# Side-chain chemistry of a minibinder against a lipocalin-like domain

The site on this lipocalin-like domain-containing protein from Flavobacteriaceae posed a problem of mixed chemistry. Its loops and strands placed aromatic and aliphatic side chains among acidic ones, so a binder had to cover nonpolar surface while accommodating nearby negative charge. All structures and outcomes described here were computed, and experiments might show otherwise.

Target sequence: MKIKKLLPFIFGLIFTTISCSSDDVDLNPNYPSEFINTWLESYEESYGIYRPSDYKIFPESIYRQSYTFMINNECEYLVLSPVDAHYIEKGYWEYIEKDNVINIYNPDKELFKKLKVTSIAAELLQIE

Starting binder, a two-helix design of 64 residues: NPNLDRASLEIEIRHLIWELRQFEEQEREVDQQSDSSAARERKMIRAMMEFLRRQLRKLLRELQ

Computed backbone of the complex, before any changes:
Amino acid sequence: MKIKKLLPFIFGLIFTTISCSSDDVDLNPNYPSEFINTWLESYEESYGIYRPSDYKIFPESIYRQSYTFMINNECEYLVLSPVDAHYIEKGYWEYIEKDNVINIYNPDKELFKKLKVTSIAAELLQIE
Amino acid sequence: NPNLDRASLEIEIRHLIWELRQFEEQEREVDQQSDSSAARERKMIRAMMEFLRRQLRKLLRELQ
Repeated sequence: MKIKKLLPFIFGLIFTTISCSSDDVDLNPNYPSEFINTWLESYEESYGIYRPSDYKIFPESIYRQSYTFMINNECEYLVLSPVDAHYIEKGYWEYIEKDNVINIYNPDKELFKKLKVTSIAAELLQIE
Repeated sequence: NPNLDRASLEIEIRHLIWELRQFEEQEREVDQQSDSSAARERKMIRAMMEFLRRQLRKLLRELQ
């Protein structure tokens, strides 16, 4: 009947801007591309271990942290609700390579959390 | 199957304790800020910790 709903991936709003090139949007990210994923906490393996959301069927949990890191420094993270109606908040992230730290900022661009990264690979994000 | 239930409870209990410690650290980082937005963030963090403490008490009762 109804097929699948594939949300359009981005496509195609290309405006060739001939305008000045002065804005130095940093499109040279200083982070490994592996960070770009949706990560779920896999505390059953070990504390601070994160796996991609499609890595396995995660067991039911009272609280399982989630981080999604996207290009252009956008992110999403789980916020606990006092009444077990947890929600996803959208914010910003940056990776500080010299310290191996991810800074997460809330929608008002205030520091929300610092994550000390001890390992990053295709299917592993490890936080101290 | 009480051993499996016990092992699962212990995993969740240890995880909640670890998460409470992470929230305590986050609370300390926010406490270094002095503006009104920090006050709201502190209140939210403390509410999250209160939820986790309630869940931890429930799990500890089930472990008995």

Each candidate was made from, and compared with, the best design so far. Substitutions were carried forward only where stated.

## 1. H15I

The predicted outcome of H15I was a large loss of binding. The binder's His15, in the first helix, had hydrogen-bonded to the target's Glu41 and rested against its Tyr43 and Tyr63. With isoleucine, the binder could not be placed reliably. A purely aliphatic side chain cannot donate that hydrogen bond, which probably contributed to the loss.

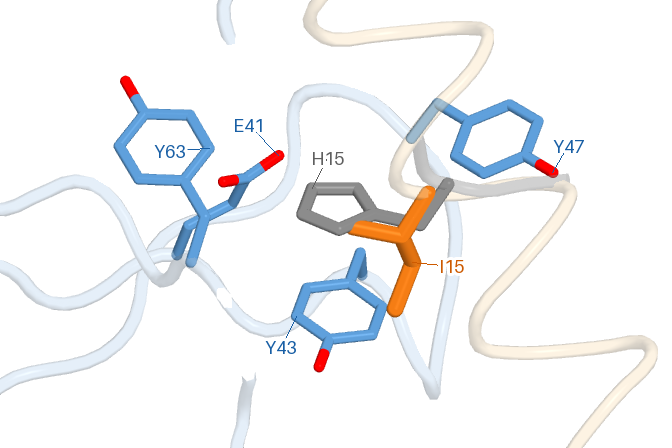
H15I, laid onto the earlier pose, with the old side chain gray, the new one orange and target Glu41, Tyr43, Tyr47 and Tyr63 blue. Only one of the repeated predictions is pictured each time, with dashes for its possible hydrogen bonds; the discussion ignores those that don't recur across predictions.

## 2. E41D

E41D registered as probably neutral for predicted affinity. The binder's own Glu41, in the second helix, had only grazed target Phe112. The shorter aspartate settled against that ring and hydrogen-bonded to target Asn106, while other binder residues gained contacts with target Glu110, Leu111 and Lys113. These additions brought no evident benefit.

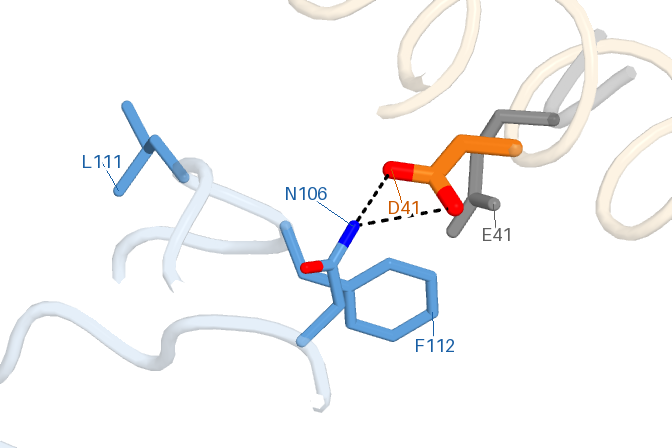
E41D beside target Asn106, Leu111 and Phe112.

## 3. S37R

According to the prediction, S37R made the binder no better or worse at holding the target. Ser37, in the binder's second helix, had brushed target Glu110. Arginine lay more fully against it but formed no salt bridge, which may explain why the complementary charge added little.

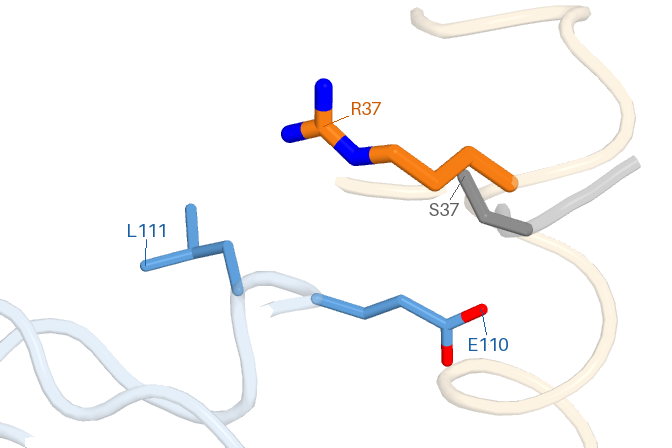
S37R near target Glu110 and Leu111, with the old binder laid onto the new pose.

## 4. E12I+L59A

With E12I+L59A, binding was expected to fall sharply. The binder's Glu12 had lain against target Tyr43 and hydrogen-bonded to it, while Leu59 on the second helix had met target Ile62. No dependable pose emerged. Relief from the like charge of target Glu44 apparently failed to offset the removal of a polar group and a nonpolar contact, although neither substitution could be blamed alone.

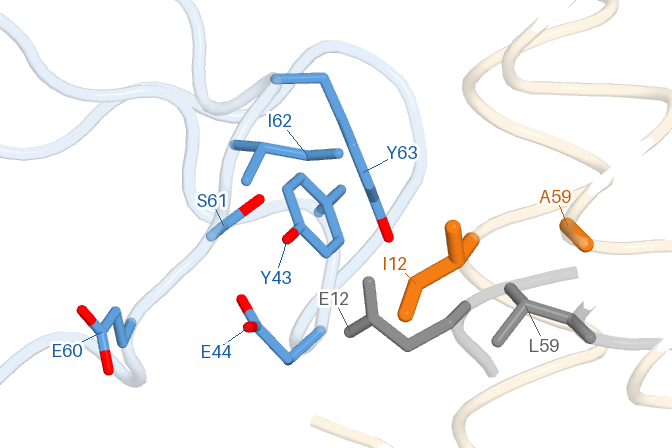
E12I+L59A with target residues including Tyr43, Glu44 and Ile62.

## 5. P2I

The P2I candidate was modelled to bind more strongly than the best design so far, and was carried forward. Neither proline nor isoleucine, in the binder's N-terminal loop, touched the target consistently. Elsewhere, binder Gln26 met target Lys113, and binder Glu41 hydrogen-bonded to target Asn106 while approaching the like charge of target Glu110. No direct contact explained the gain, which may have been indirect.

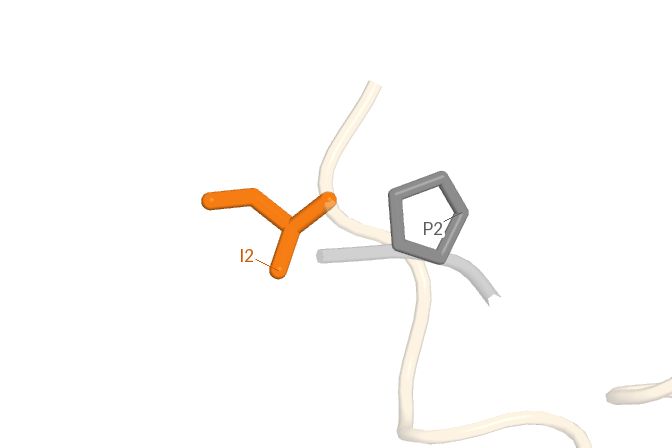
P2I, with the old binder laid onto the new pose and no target residue near enough to draw.

## 6. R14Y+Q55H

R14Y+Q55H resulted in a large computed loss of binding. Arg14 on the binder's first helix had only lightly touched target Tyr47, and Gln55 on the second had leaned on target Ile62. The candidate had no reliable bound arrangement. Rigid rings may have fitted poorly where flexible polar chains had been, but their separate effects were unresolved.

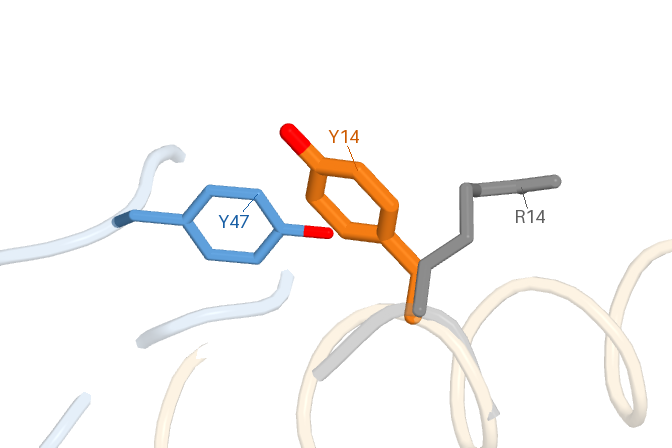
R14Y, laid onto the earlier pose, beside target Tyr47.

## 7. A47G

A47G showed a predicted gain in affinity and was retained. Ala47, in the binder's second helix, had pressed against target Pro82, which glycine scarcely reached. Binder Glu12 gained a hydrogen bond to the backbone of target Ile62, binder Leu16 met the same residue, and binder Arg14 formed a backbone hydrogen bond with target Tyr47. Binder Phe23 lost contact with target Leu80, and binder Arg40 lost its salt bridge to target Glu110. Although glycine usually destabilizes helices, removing the methyl group may have let the first helix seat more closely.

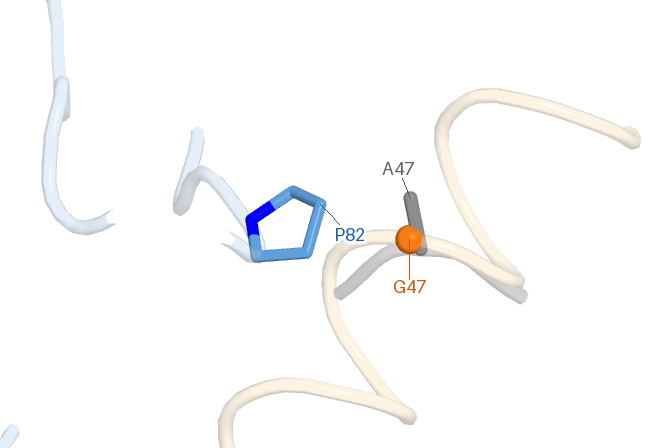
A47G beside target Pro82.

## 8. F51V

Binding was expected to decrease greatly with F51V. Phe51, on the binder's second helix, had nestled among target Ile62, Leu80 and His86, whereas valine made no lasting contact. The pose shifted, and binder Leu16, Phe23 and Gln26 lost contacts too. The ring's reach therefore seemed to help position the whole binder.

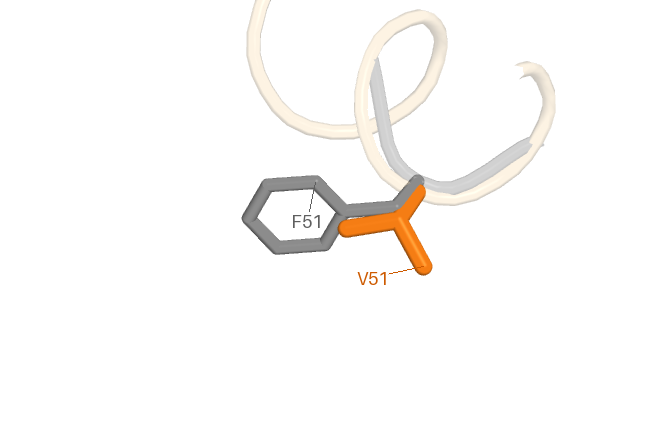
F51V, with the old binder laid onto the new pose and no target residue near enough to draw.

## 9. E29D

The E29D candidate was predicted to bind about as strongly as the best design so far. Glu29, late in the binder's first helix, had no persistent target partner, and aspartate merely skimmed target Leu111 and Lys114. Binder Gln33 reached that leucine and binder Arg40 regained its salt bridge, without appreciable benefit.

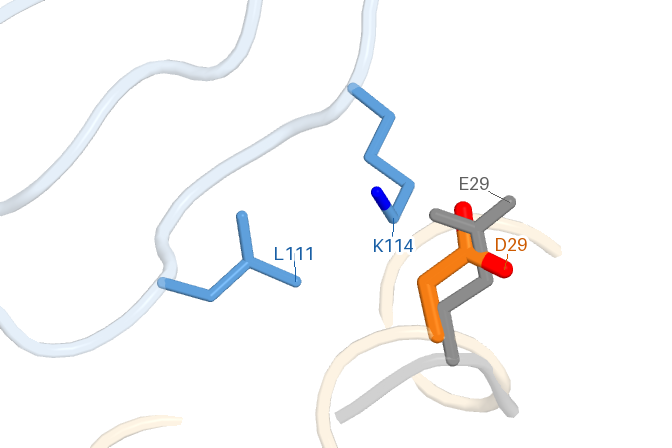
E29D near target Leu111 and Lys114.

## 10. R14G+Q26E

The computed outcome of R14G+Q26E was a severe loss of binding. On the binder's first helix, Arg14 had made a backbone hydrogen bond with target Tyr47, while Gln26 had bonded to the backbone of target Phe112 and lain along target Lys113. No trustworthy pose remained. Glycine may have loosened the helix, and glutamate lacks glutamine's hydrogen-bond donor; either could have been responsible.

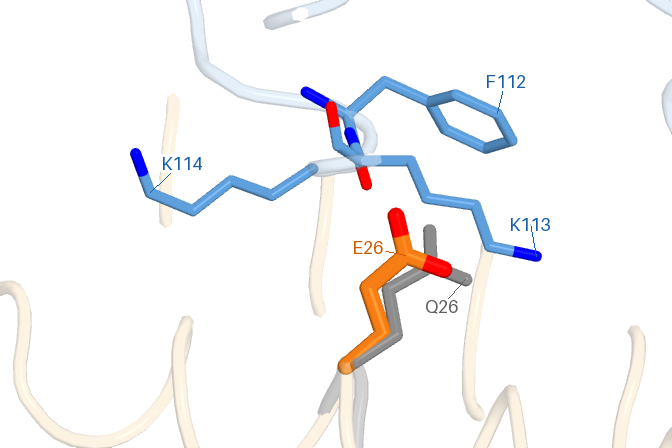
Q26E, laid onto the earlier pose, near target Phe112, Lys113 and Lys114.

## 11. E29L

E29L appeared to leave predicted affinity unchanged. Like the binder's glutamate before it, leucine formed no sustained contact with the target. A hydrophobic side chain presumably offered little where it had no surface to bury against.

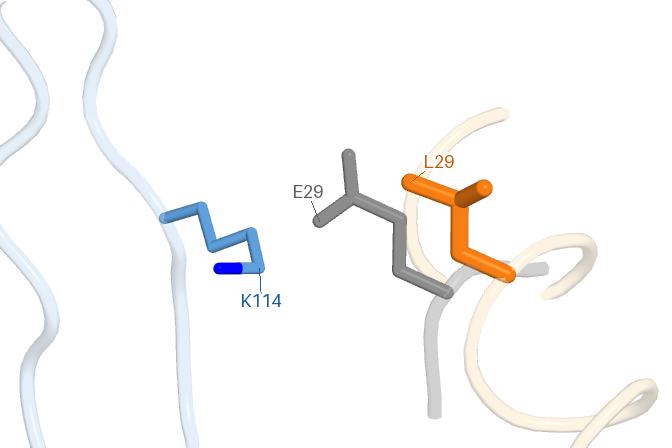
E29L near target Lys114.

## 12. E29H

By the prediction, E29H left the binder's hold on the target much as it was. Histidine also found no regular partner, although binder Arg40 again paired with target Glu110. Similar results for acidic, aliphatic and aromatic replacements suggested that binder position 29 lay outside the working interface.

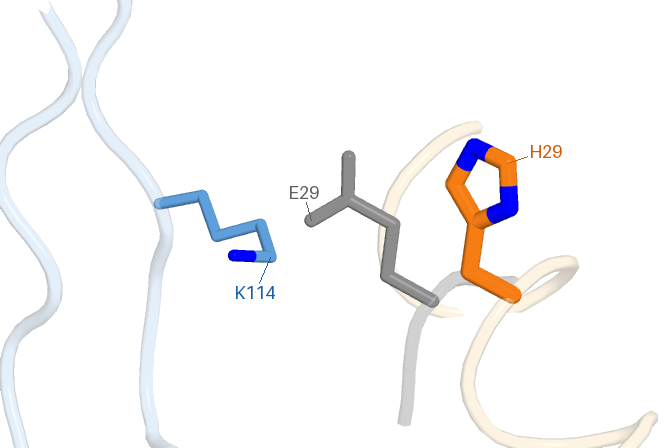
E29H near target Lys114.

## 13. W18V

With W18V, binding was expected to decrease. Valine kept the contact that Trp18, on the binder's first helix, had made with target Tyr47, but the surrounding hydrogen bonds rearranged. Binder Glu12, Arg14 and His15 lost theirs to target Ile62, Tyr47 and Glu41, respectively. New ones, from His15 to the backbone of target Tyr63 and from binder Gln22 to Tyr47, apparently did not compensate. The broad indole may have kept this helix aligned.

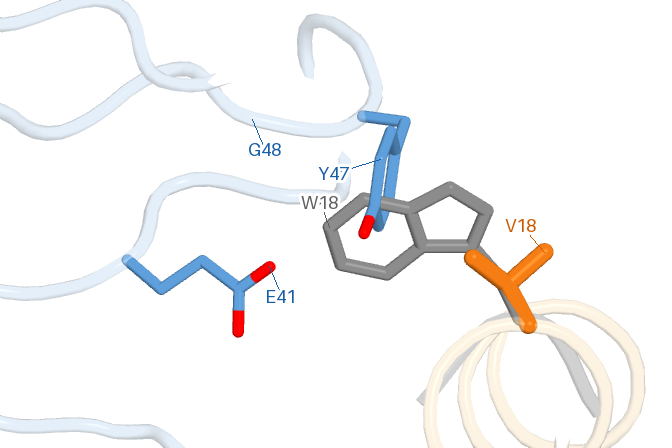
W18V with target Glu41, Tyr47 and Gly48.

## 14. I11F+R14I

The I11F+R14I candidate was modelled to bind far less strongly than the best design so far. On the binder's first helix, Phe11 preserved isoleucine's contact with target Tyr43 and also reached target Glu44, but Ile14 lost the backbone hydrogen bond with target Tyr47. Binder Glu12 and His15 also lost interactions. Every candidate replacing Arg14 had fared much worse, implicating that residue, although each had carried a second substitution.

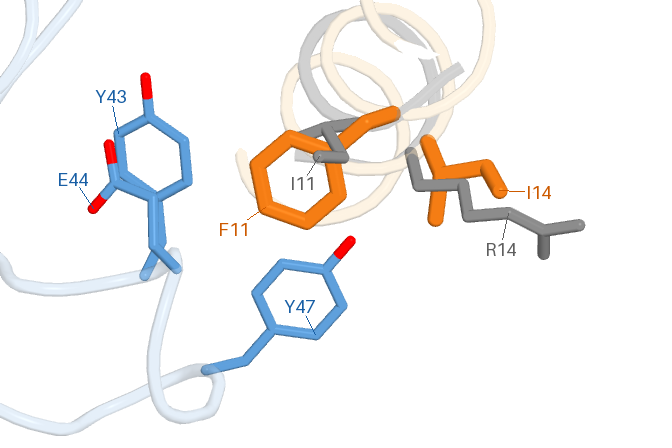
I11F+R14I with target Tyr43, Glu44 and Tyr47.

## 15. F51W

F51W produced no real change in predicted binding. The binder's tryptophan kept phenylalanine's contacts with target Ile62, Leu80 and His86, extended to target Tyr63, Ser81 and Pro82, and hydrogen-bonded to target Asp84. Binder Glu50 meanwhile lost contact with Pro82. Together with the valine result, this suggested that a large ring mattered here but that phenylalanine already sufficed.

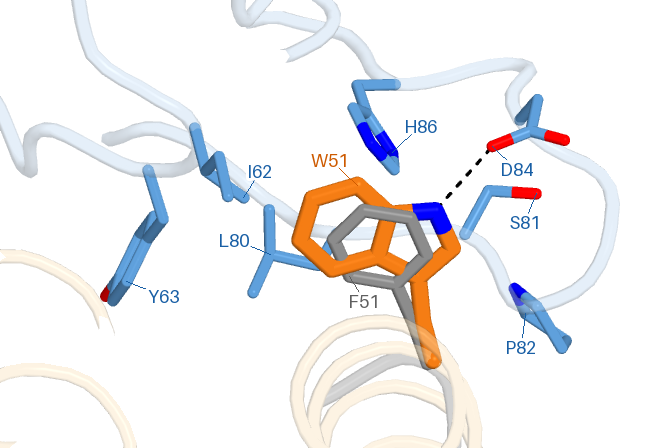
F51W among target residues including Ile62, Leu80, Asp84 and His86.

## 16. L4F+E41R

L4F+E41R registered a predicted affinity gain, and both substitutions were kept. In the binder's N-terminal loop, Phe4 reached target Ile62, whereas leucine had lacked a steady partner. On its second helix, Arg41 exchanged glutamate's contacts with target Asn106 and Phe112 for contact with target Leu111 and a hydrogen bond to the Phe112 backbone.

Binder Arg40 recovered its salt bridge to target Glu110, although binder Ile2 and Leu59 left Ile62, and binder Met48 left target Val79. Aromatic coverage of Ile62 and positive charge near Glu110 were both plausible causes, but neither was tested alone.

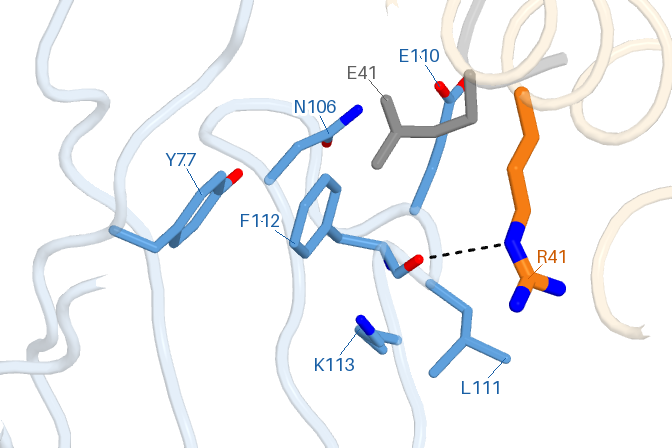
E41R with target residues including Asn106, Glu110, Leu111 and Phe112.

## 17. S37A

According to the prediction, S37A neither strengthened nor weakened the binder's hold. Alanine lay against target Glu110 just as the binder's serine had. The hydroxyl thus seemed dispensable, consistent with the earlier tolerance of arginine here.

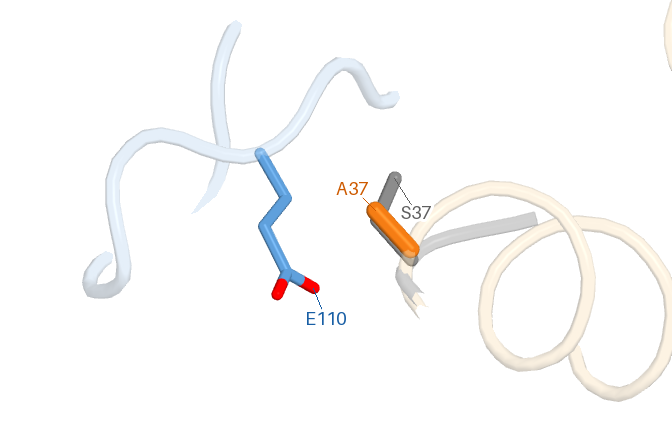
S37A beside target Glu110.

## 18. W18H+M48Q

For W18H+M48Q, binding was expected to fall below that of the best design so far. Binder His18 still met target Tyr47, and Gln48 on the second helix kept methionine's contact with target Leu80 while adding a hydrogen bond to its backbone. Contacts appeared at target Ser61 and Ile62, but binder His15 no longer rested against target Glu41. The smaller ring may have been costly, echoing W18V, as may a polar amide beside leucine.

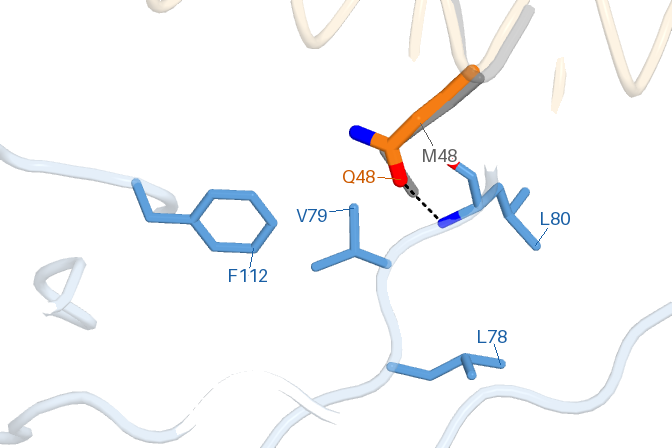
M48Q with target Leu78, Val79, Leu80 and Phe112.

## The resulting design

The best design overall was candidate 16, which carried P2I+L4F+E41R+A47G. It was predicted to bind far better than the starting design, with a confidently modelled interface.

Final sequence: NINFDRASLEIEIRHLIWELRQFEEQEREVDQQSDSSAARRRKMIRGMMEFLRRQLRKLLRELQ

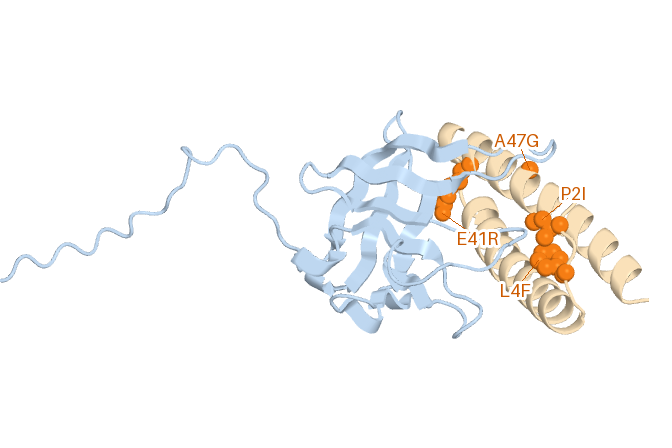
The final complex, with the target pale blue, the binder pale orange and side chains that differ from the start as orange spheres.

## What the predictions favored

On the binder's first helix, the predictions favored a hydrogen-bonding ring, His15, facing target Glu41 and its neighbouring tyrosines, and a broad aromatic, Trp18, against target Tyr47. They also supported keeping binder Glu12, Arg14 and Gln26 as hydrogen-bond partners, though only through paired substitutions.

On the second helix, they favored phenylalanine or tryptophan at position 51, spanning target Ile62, Leu80 and His86, and glycine at 47, opposite target Pro82. Binder Arg41, near the target's Glu110 loop, and binder Phe4, on target Ile62, were favored as a pair. Isoleucine was preferred to proline at binder position 2 for unclear reasons, while positions 29 and 37 were indifferent to the replacements tried.

Extra contacts alone did not reliably improve predicted binding. The changes to avoid were shrinking the binder's aromatic side chains at 18 and 51, making position 15 aliphatic and, less certainly, replacing Arg14.